Designing a minibinder for an archaeal peptidase A2 domain-containing protein

The target is a peptidase A2 domain-containing protein from Archaea, possibly one domain of it: MVRISTDISLWIDRETRDLELEKKIPDLKPMIRLKSAILFTGKDVPDIAIIDTGAHISLIPFQTWEGLGADVIADHHTGGVVPGETMPVKVGYVKAMLLDEFGNESQEIRFLAYLALTNSVNLLLGVKDMLERFTLHIDFANDDAYLQEIR

The starting binder has 72 residues: MIEEAIEKILESIQEDIKEILEKRGSTKPSPPMQVRLFLKRYDKYVEELDGFSAEEYNELNERIKKIFKKAQ

Predicted structure:
């Protein structure tokens, strides 16, 4: 039996604003971030993640993956948070599904991630094992975006 | 400050949950409703969230998740 593909609605979030500049330039749109809800296997409430097509490997804050039973396979140092500095992380696999406010759900996804040792990083979903499973559709003009599972 | 903004947002979520429980008789918002409640707060409180660091967003999100876990 062939599974029917499902669209997972994404949220185009405009949380980063320059409110002073907006007073001078009516209709200025803020910096756009693309977000999805994610339910890690073993949790009973979702997290909110940023979709980051510029990241190869996902990044998970300490509080998000702690106690999750992640399959930790290495220690590593990664850059890209502060220029000229590296950050210690663990590298491992976690499992989750993506979901939206309409009840659409992806299959469970096992994906490689940097498992941060601090909470001062965003939860980012990167390409490896995660975004590469989908076709990403973005319509900025109409504030409409979604992921479609590839079959 | 930042704690005042977080408290304001948390109070708003708790009010919405109370209203849902009274209106529908539910003990816990469904996962899709939890997603909607998360997203509604980022839109509603854009001014209060201005200048939040990743750590401050993570702290807010963790406190929101605790509210959802306690809703029964």
């Amino acid at each position: 039996m062939v599974r029917i593909s499902t669209d997972i609605s994404l949220w185009i979030d405009r949380e980063t604003r320059d409110l002073e500049l907006e007073k001078k330039i009516p209709d200025l749109k803020p910096m756009i971030r693309l977000k999805s809800a994610i339910l890690f296997t073993g949790k009973d409430v979702p997290d909110i993640a940023i979709i980051d097509t510029g990241a190869h490997i996902s990044l998970i804050p300490f509080q998000t993956w702690e106690g999750l039973g992640a399959d930790v396979i290495a220690d590593h140092h990664t850059g890209g948070v502060v220029p000229g500095e590296t950050m210690p992380v663990k590298v491992g696999y976690v499992k989750a599904m993506l979901l939206d406010e309409f009840g659409n759900e992806s299959q469970e996804i096992r994906f490689l991630a940097y498992l941060a040792l601090t909470n001062s990083v965003n939860l980012l979903l990167g390409v490896k094992d995660m975004l590469e499973r989908f076709t990403l559709h973005i319509d900025f003009a109409n504030d409409d975006a979604y992921l479609q599972e590839i079959r | 400050m930042i704690e005042e903004a977080i408290e304001k947002i948390l109070e708003s979520i708790q009010e919405d949950i109370k209203e849902i429980l009274e209106k529908r008789g539910s003990t816990k918002p469904s996962p899709p409703m939890q997603v909607r409640l998360f997203l509604k707060r980022y839109d509603k409180y854009v001014e209060e969230l201005d200048g939040f660091s990743a750590e401050e967003y993570n702290e807010l999100n963790e406190r929101i998740k605790k509210i959802f876990k306690k809703a029964q």

All structures and binding effects here are computed predictions, and none was measured in an experiment.

What happens when the binder takes the mutation D50L? It scores far below the starting design, which remains the working design. D50, in the binder's second helix, only grazes the target's R17, and the variant has no reliably predicted placement. Leucine removes a negative charge near that arginine and may expose a greasy group, but so faint a contact does not explain so large a drop.

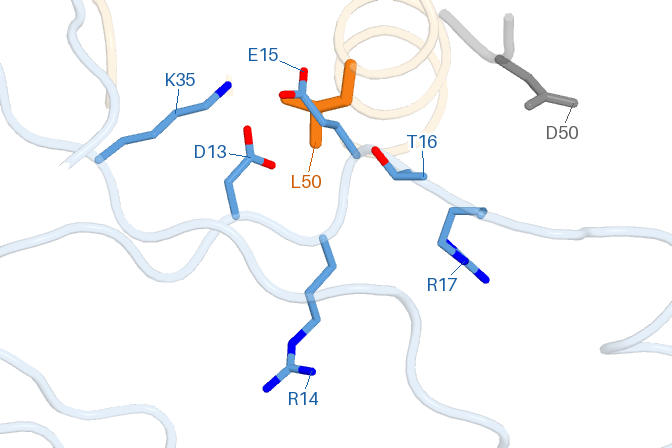
D50L laid onto the earlier pose near the target's E15, T16 and R17, with the old side chain gray, the new one orange and target residues blue. Each close-up shows one of several predicted models, with close polar atoms joined by dashes; the text follows the consensus of the predictions, so the two can differ.

How do Q34M, L39F and Y42Q fare together in the second helix? They are predicted to be beneficial and give the new working design. M34 keeps the glutamine's contact with the target's P46 and adds V45. Where leucine met only the target's W11, F39 also reaches K35, S36 and I48. Q42 turns the tyrosine's marginal contacts into a hydrogen bond with the target's E15. Better coverage of nonpolar surface plausibly helps, though no mutation can be credited alone.

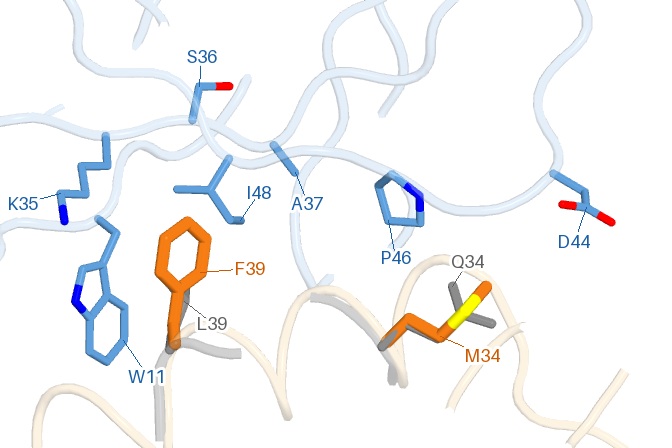
L39F and Q34M with the target's W11, K35, S36, P46 and I48.

Does the charge reversal E22K, in the binder's first helix, matter? It is predicted to be neutral and is not kept. Neither side chain has a lasting contact with the target, which probably explains the indifference, although some contacts shift elsewhere.

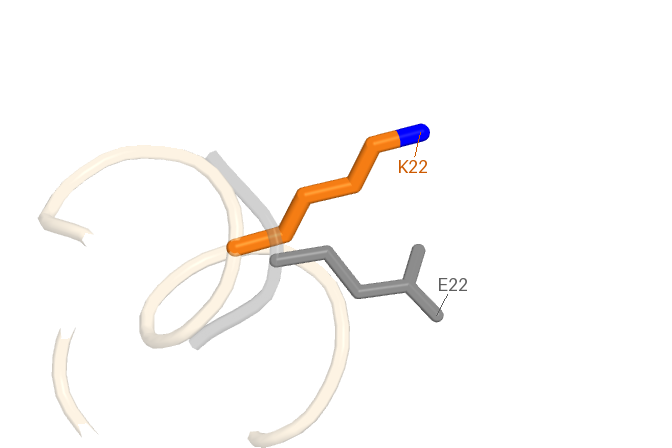
E22K, with no target residue close enough to be drawn.

What about R36M, F38Y and F68R? The combination is predicted to be strongly deleterious and is dropped. In the working design, R36 forms a salt bridge and a backbone hydrogen bond with the target's E101, F38 lies against the target's P46 and I48, and F68, in the third helix, covers its V45. The variant cannot be placed with confidence. Methionine cannot form that salt bridge, and the new hydroxyl and charge may suit the nonpolar patches poorly.

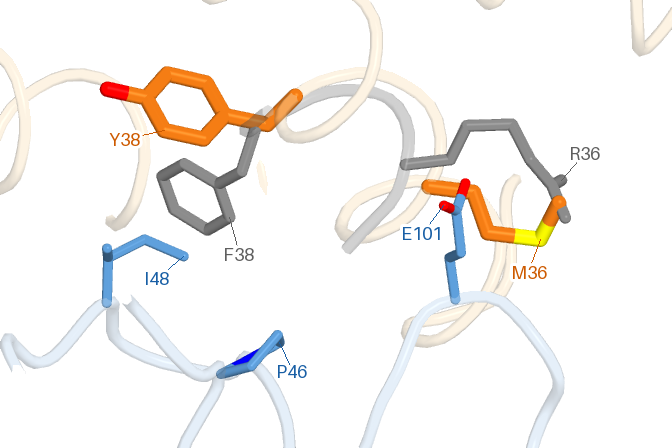
R36M and F38Y laid onto the earlier pose beside the target's P46, I48 and E101.

How does the binder respond to Q42A, E62H and F68W? It scores below the working design, which stays. Alanine gives up the hydrogen bond from Q42 to the target's E15. In the third helix, H62 removes a negative charge close to the target's D47 but loses most of the contact with Q63, while W68 still meets the target's V45. The binder's V35 also slips off the target's A37 and L99, so these losses may outweigh any relief of repulsion.

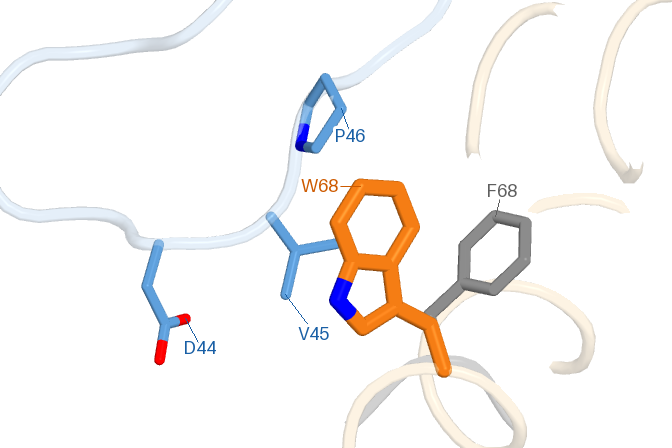
F68W next to the target's D44, V45 and P46.

What does R41H do on its own? It is predicted to be beneficial and joins the working design. Neither residue at this second-helix position holds a steady contact with the target. Nearby, the binder's Q42 and Y57 gain hydrogen bonds to the target's K35, and Y57 leaves the target's E15. The effect appears to be indirect, perhaps a small resettling of the helices.

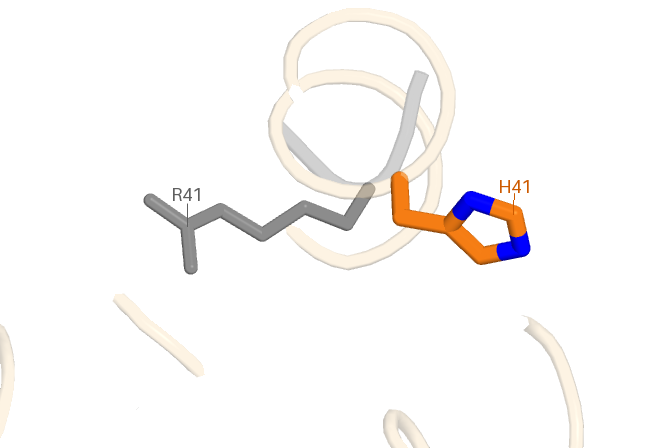
R41H, with no target residue within drawing range.

Where do V35A, F39Y and D50E leave the design? The variant scores below the working design and is set aside. The binder's V35 sits among the target's A37, P46, L99, D100 and E101, whereas alanine meets only W11. Y39 keeps the target's W11 but loses K35, S36 and I48, and E50 reaches the target's L19. A smaller side chain at 35 and a more polar ring at 39 probably loosen the nonpolar center of the interface.

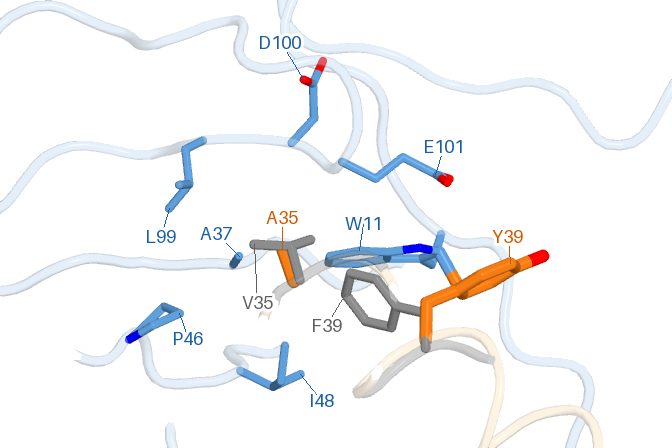
V35A and F39Y among the target's W11, A37, P46, I48 and L99.

What comes of R36G, F39A and K69E? They are predicted to be strongly deleterious and are discarded. The binder adopts a different pose. G36 only skims the region around the target's E101, where arginine rested, and A39 trades the phenylalanine's partners for the target's A37 and P46. In the third helix, E69 loses the lysine's contact with the target's V45. The missing bulk, along with glycine's tendency to weaken helices, could account for the shift.

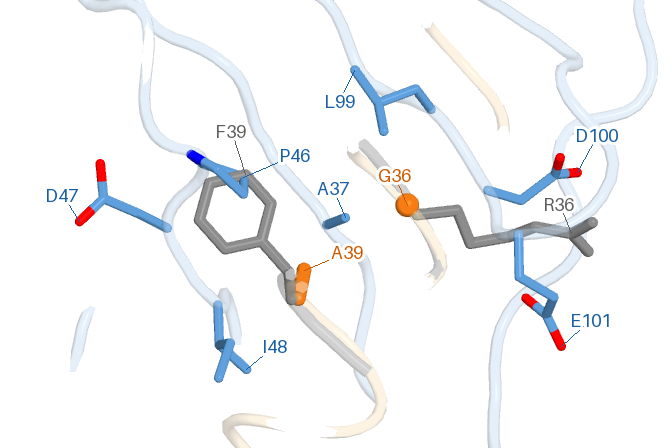
F39A and R36G, with the old binder laid onto the new pose, near the target's A37, P46 and E101.

And R36K, F39I and A54S? This round is predicted to be neutral, so the working design is unchanged. K36 lies against the target's E101 as arginine did. I39 keeps the target's W11 and touches E101, but gives up K35, S36 and I48. In the third helix, S54 retains the alanine's contact with the target's V121, adds S120 and hydrogen-bonds to N122. Gains and losses may cancel, or each change may simply be tolerated.

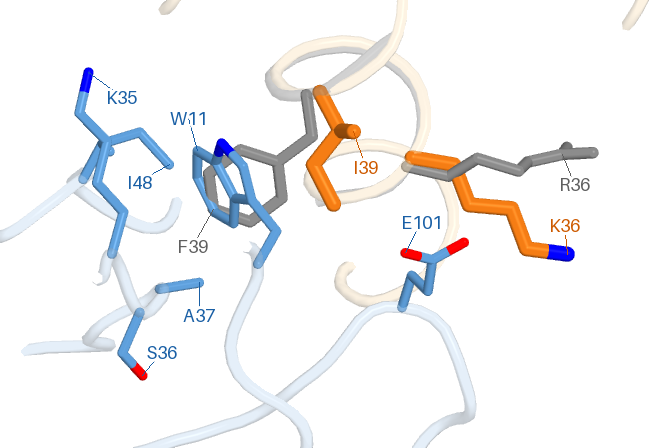
F39I and R36K with the target's W11, K35, I48 and E101.

What is the effect of R36D, D50G and Y57L? The set is predicted to be deleterious and is not carried forward. D36 still touches the target's E101, but now puts like charges together. G50, like the aspartate, only brushes the target near R17 and may destabilize the helix. L57, in the third helix, cannot make the tyrosine's hydrogen bond to the target's K35, and the binder's Q42 loses its bond there too. Any of these could contribute.

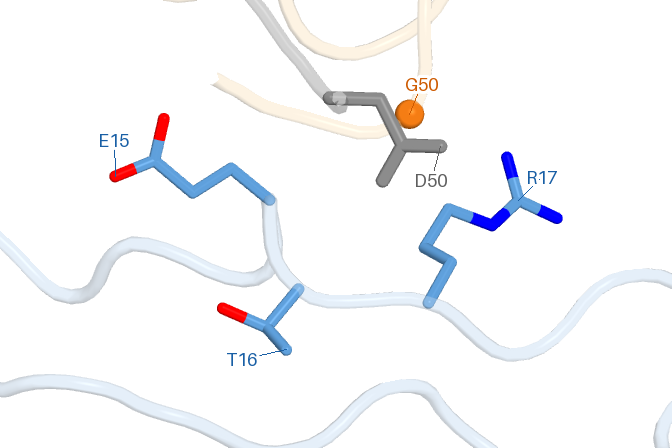
D50G near the target's E15, T16 and R17.

How do the large aromatic residues of F38W, D50Y and F68W compare? They score below the working design and are left out. W38 meets the target's P46 and I48, and W68 its V45, just as the phenylalanines did. Y50 replaces a faint contact with packing against the target's R17, D18 and L19, while the binder's F39 loses the target's S36. The contacts do not clearly explain the drop, but touching more of the target is evidently no guarantee of a gain.

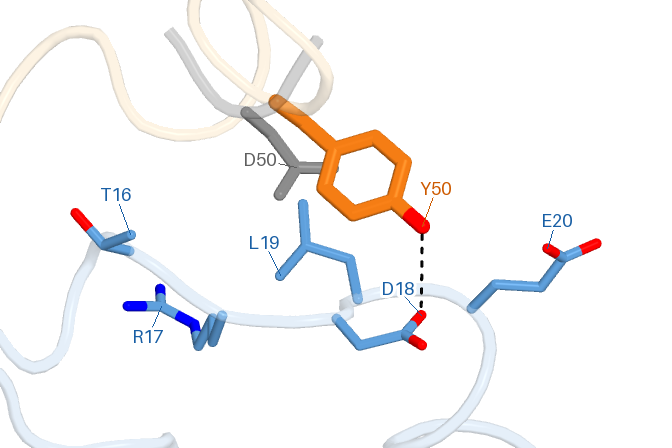
D50Y alongside the target's R17, D18 and L19.

What follows from P31K, R36Y and V46E, all in the second helix? The variant scores above the working design and replaces it. Proline hardly reached the target's L99, whereas K31 lies against both L99 and L39 of the target, presumably through its long hydrocarbon stem. Y36 rests on the target's E101 as arginine did, so a positive charge seems unnecessary there. E46, like valine, only grazes the target's R14. The clearest new contact comes from K31, though its contribution is not isolated.

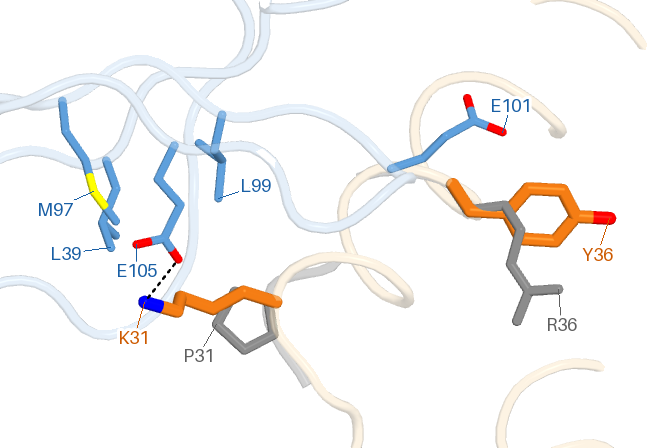
P31K and R36Y with the target's L39, L99 and E101.

What if the binder now takes K31I, D50G and A54E? It scores far below the working design, which is retained. The shorter I31 keeps the target's L99 but loses its L39. G50 skims the target's E15 and R17, where aspartate now has no steady partner. E54 hydrogen-bonds to the target's N122 but abandons S120 and V121, which alanine touched. Lost packing and a more flexible helix may both count.

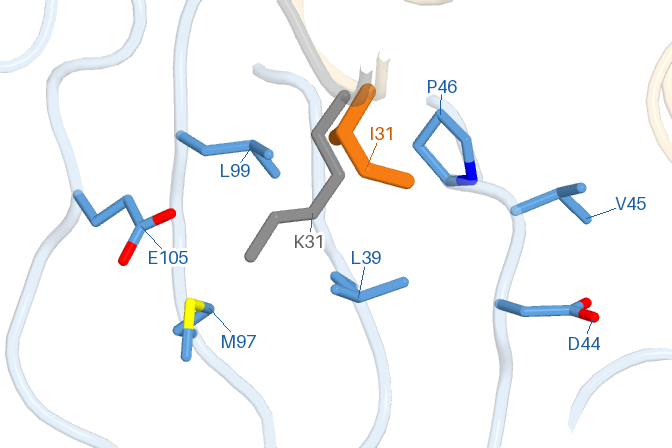
K31I near the target's L39, M97 and L99.

How do F38N, Y45F and E55A perform? They are predicted to be strongly deleterious and are rejected. The variant has no dependable placement, so only the old contacts offer clues. A small, polar asparagine replaces the ring that covers the target's P46 and I48, and alanine cannot make the hydrogen bond from E55, in the third helix, to the target's S120. The binder's Y45 has no steady target contact, making the other mutations the likelier causes.

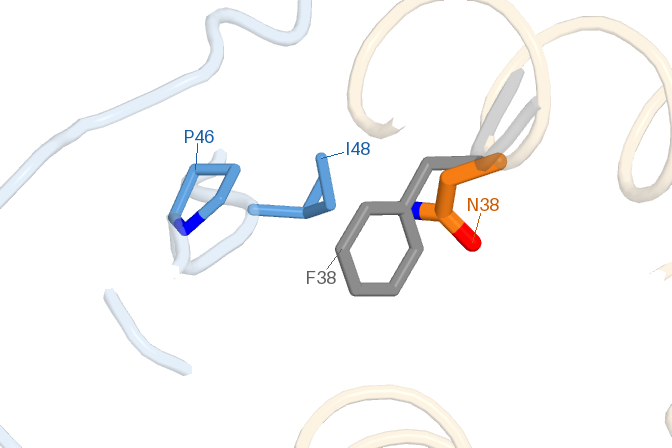
F38N laid onto the earlier pose beside the target's P46 and I48.

What about V35L, F39Y and D43L? This variant scores far below the working design and is not adopted. Its position on the target is uncertain. Leucine may be too large for the space that V35 fills by the target's A37 and L99. Tyrosine again adds a hydroxyl to the ring at 39, and L43 replaces an aspartate that rests on the target's W11. Since alanine at 35 also appears in a losing variant, valine's size may matter.

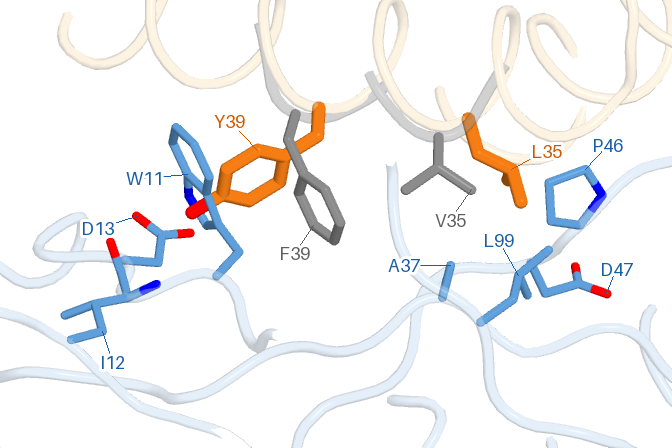
F39Y and V35L laid onto the earlier pose among the target's W11, A37, P46 and L99.

What is the result of F38L, F39A and E46K? The trio is predicted to be strongly deleterious, and the working design stands. No convincing complex emerges. The mutations remove the neighboring rings that cover the target's P46, I48 and W11, and put a positive charge near its R14. As E46 makes only slight contact, the loss of aromatic packing is the more plausible explanation.

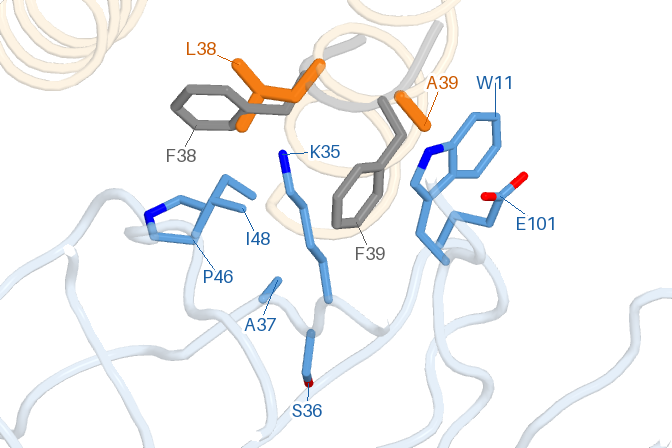
F39A and F38L laid onto the earlier pose near the target's W11, P46 and I48.

What does Y57L do alone? It is predicted to be neutral and is not kept. In this working design, Y57 only brushes the target's K35 and I48, and leucine makes no steady contact, so there seems little to lose. This hints that R36D or D50G drove the earlier decline involving Y57L, although Y57 had a hydrogen bond in that background.

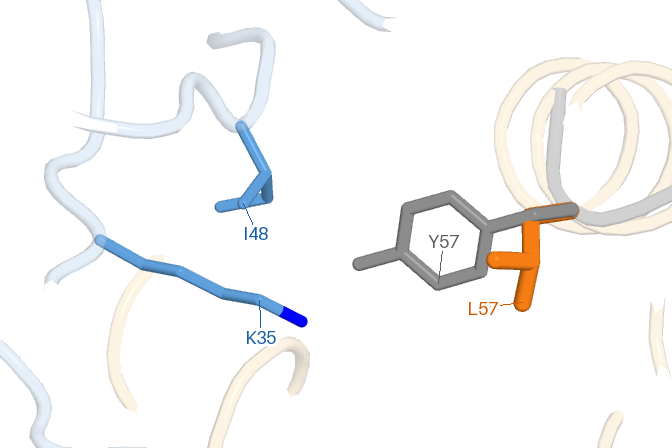
Y57L with the target's K35 and I48.

The best design overall carries P31K, Q34M, R36Y, L39F, R41H, Y42Q and V46E. It scores far above the start and has a confidently predicted interface. Its sequence is: MIEEAIEKILESIQEDIKEILEKRGSTKPSKPMMVYLFFKHQDKYEEELDGFSAEEYNELNERIKKIFKKAQ

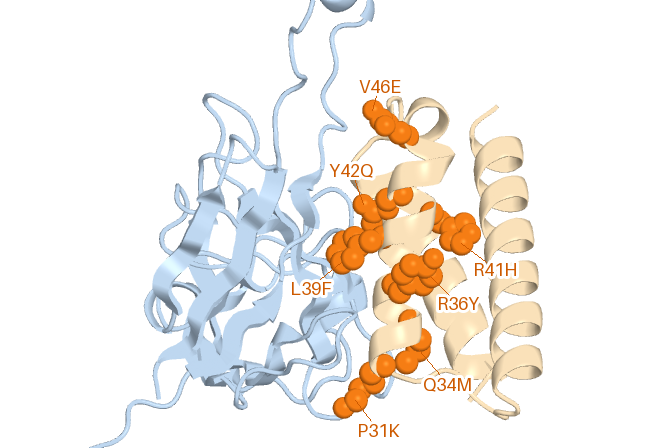
The whole final complex, with the target pale blue, the binder pale orange and side chains that differ from the start as orange spheres.

For this target, the predictions favor a largely nonpolar face on the binder's second helix, though most evidence comes from grouped mutations. That means methionine at 34 against the target's V45 and P46, valine at 35 by its A37 and L99, and phenylalanines at 38 and 39 over its P46, I48 and W11, with isoleucine at 39 tolerated in one combination. Around these, the favored residues are a long lysine at 31 reaching the target's L39 and L99, tyrosine or a long basic residue at 36 against its E101, glutamine at 42 bonding to its K35, and histidine at 41, which seems to act indirectly.

On the third helix, the predictions favor a small residue at 54, with E55 and N58 hydrogen-bonding to the target's N119 to V121 loop. The binder's K65 forms a salt bridge with the target's D47, and its F68 and K69 cover the target's V45.

The predictions argue against resizing the binder's V35, replacing F38, putting alanine or tyrosine at 39, or placing glycine or aspartate at 36. They also favor keeping the binder's D50, since every variant that replaces it scores lower, for reasons its sparse contacts do not reveal.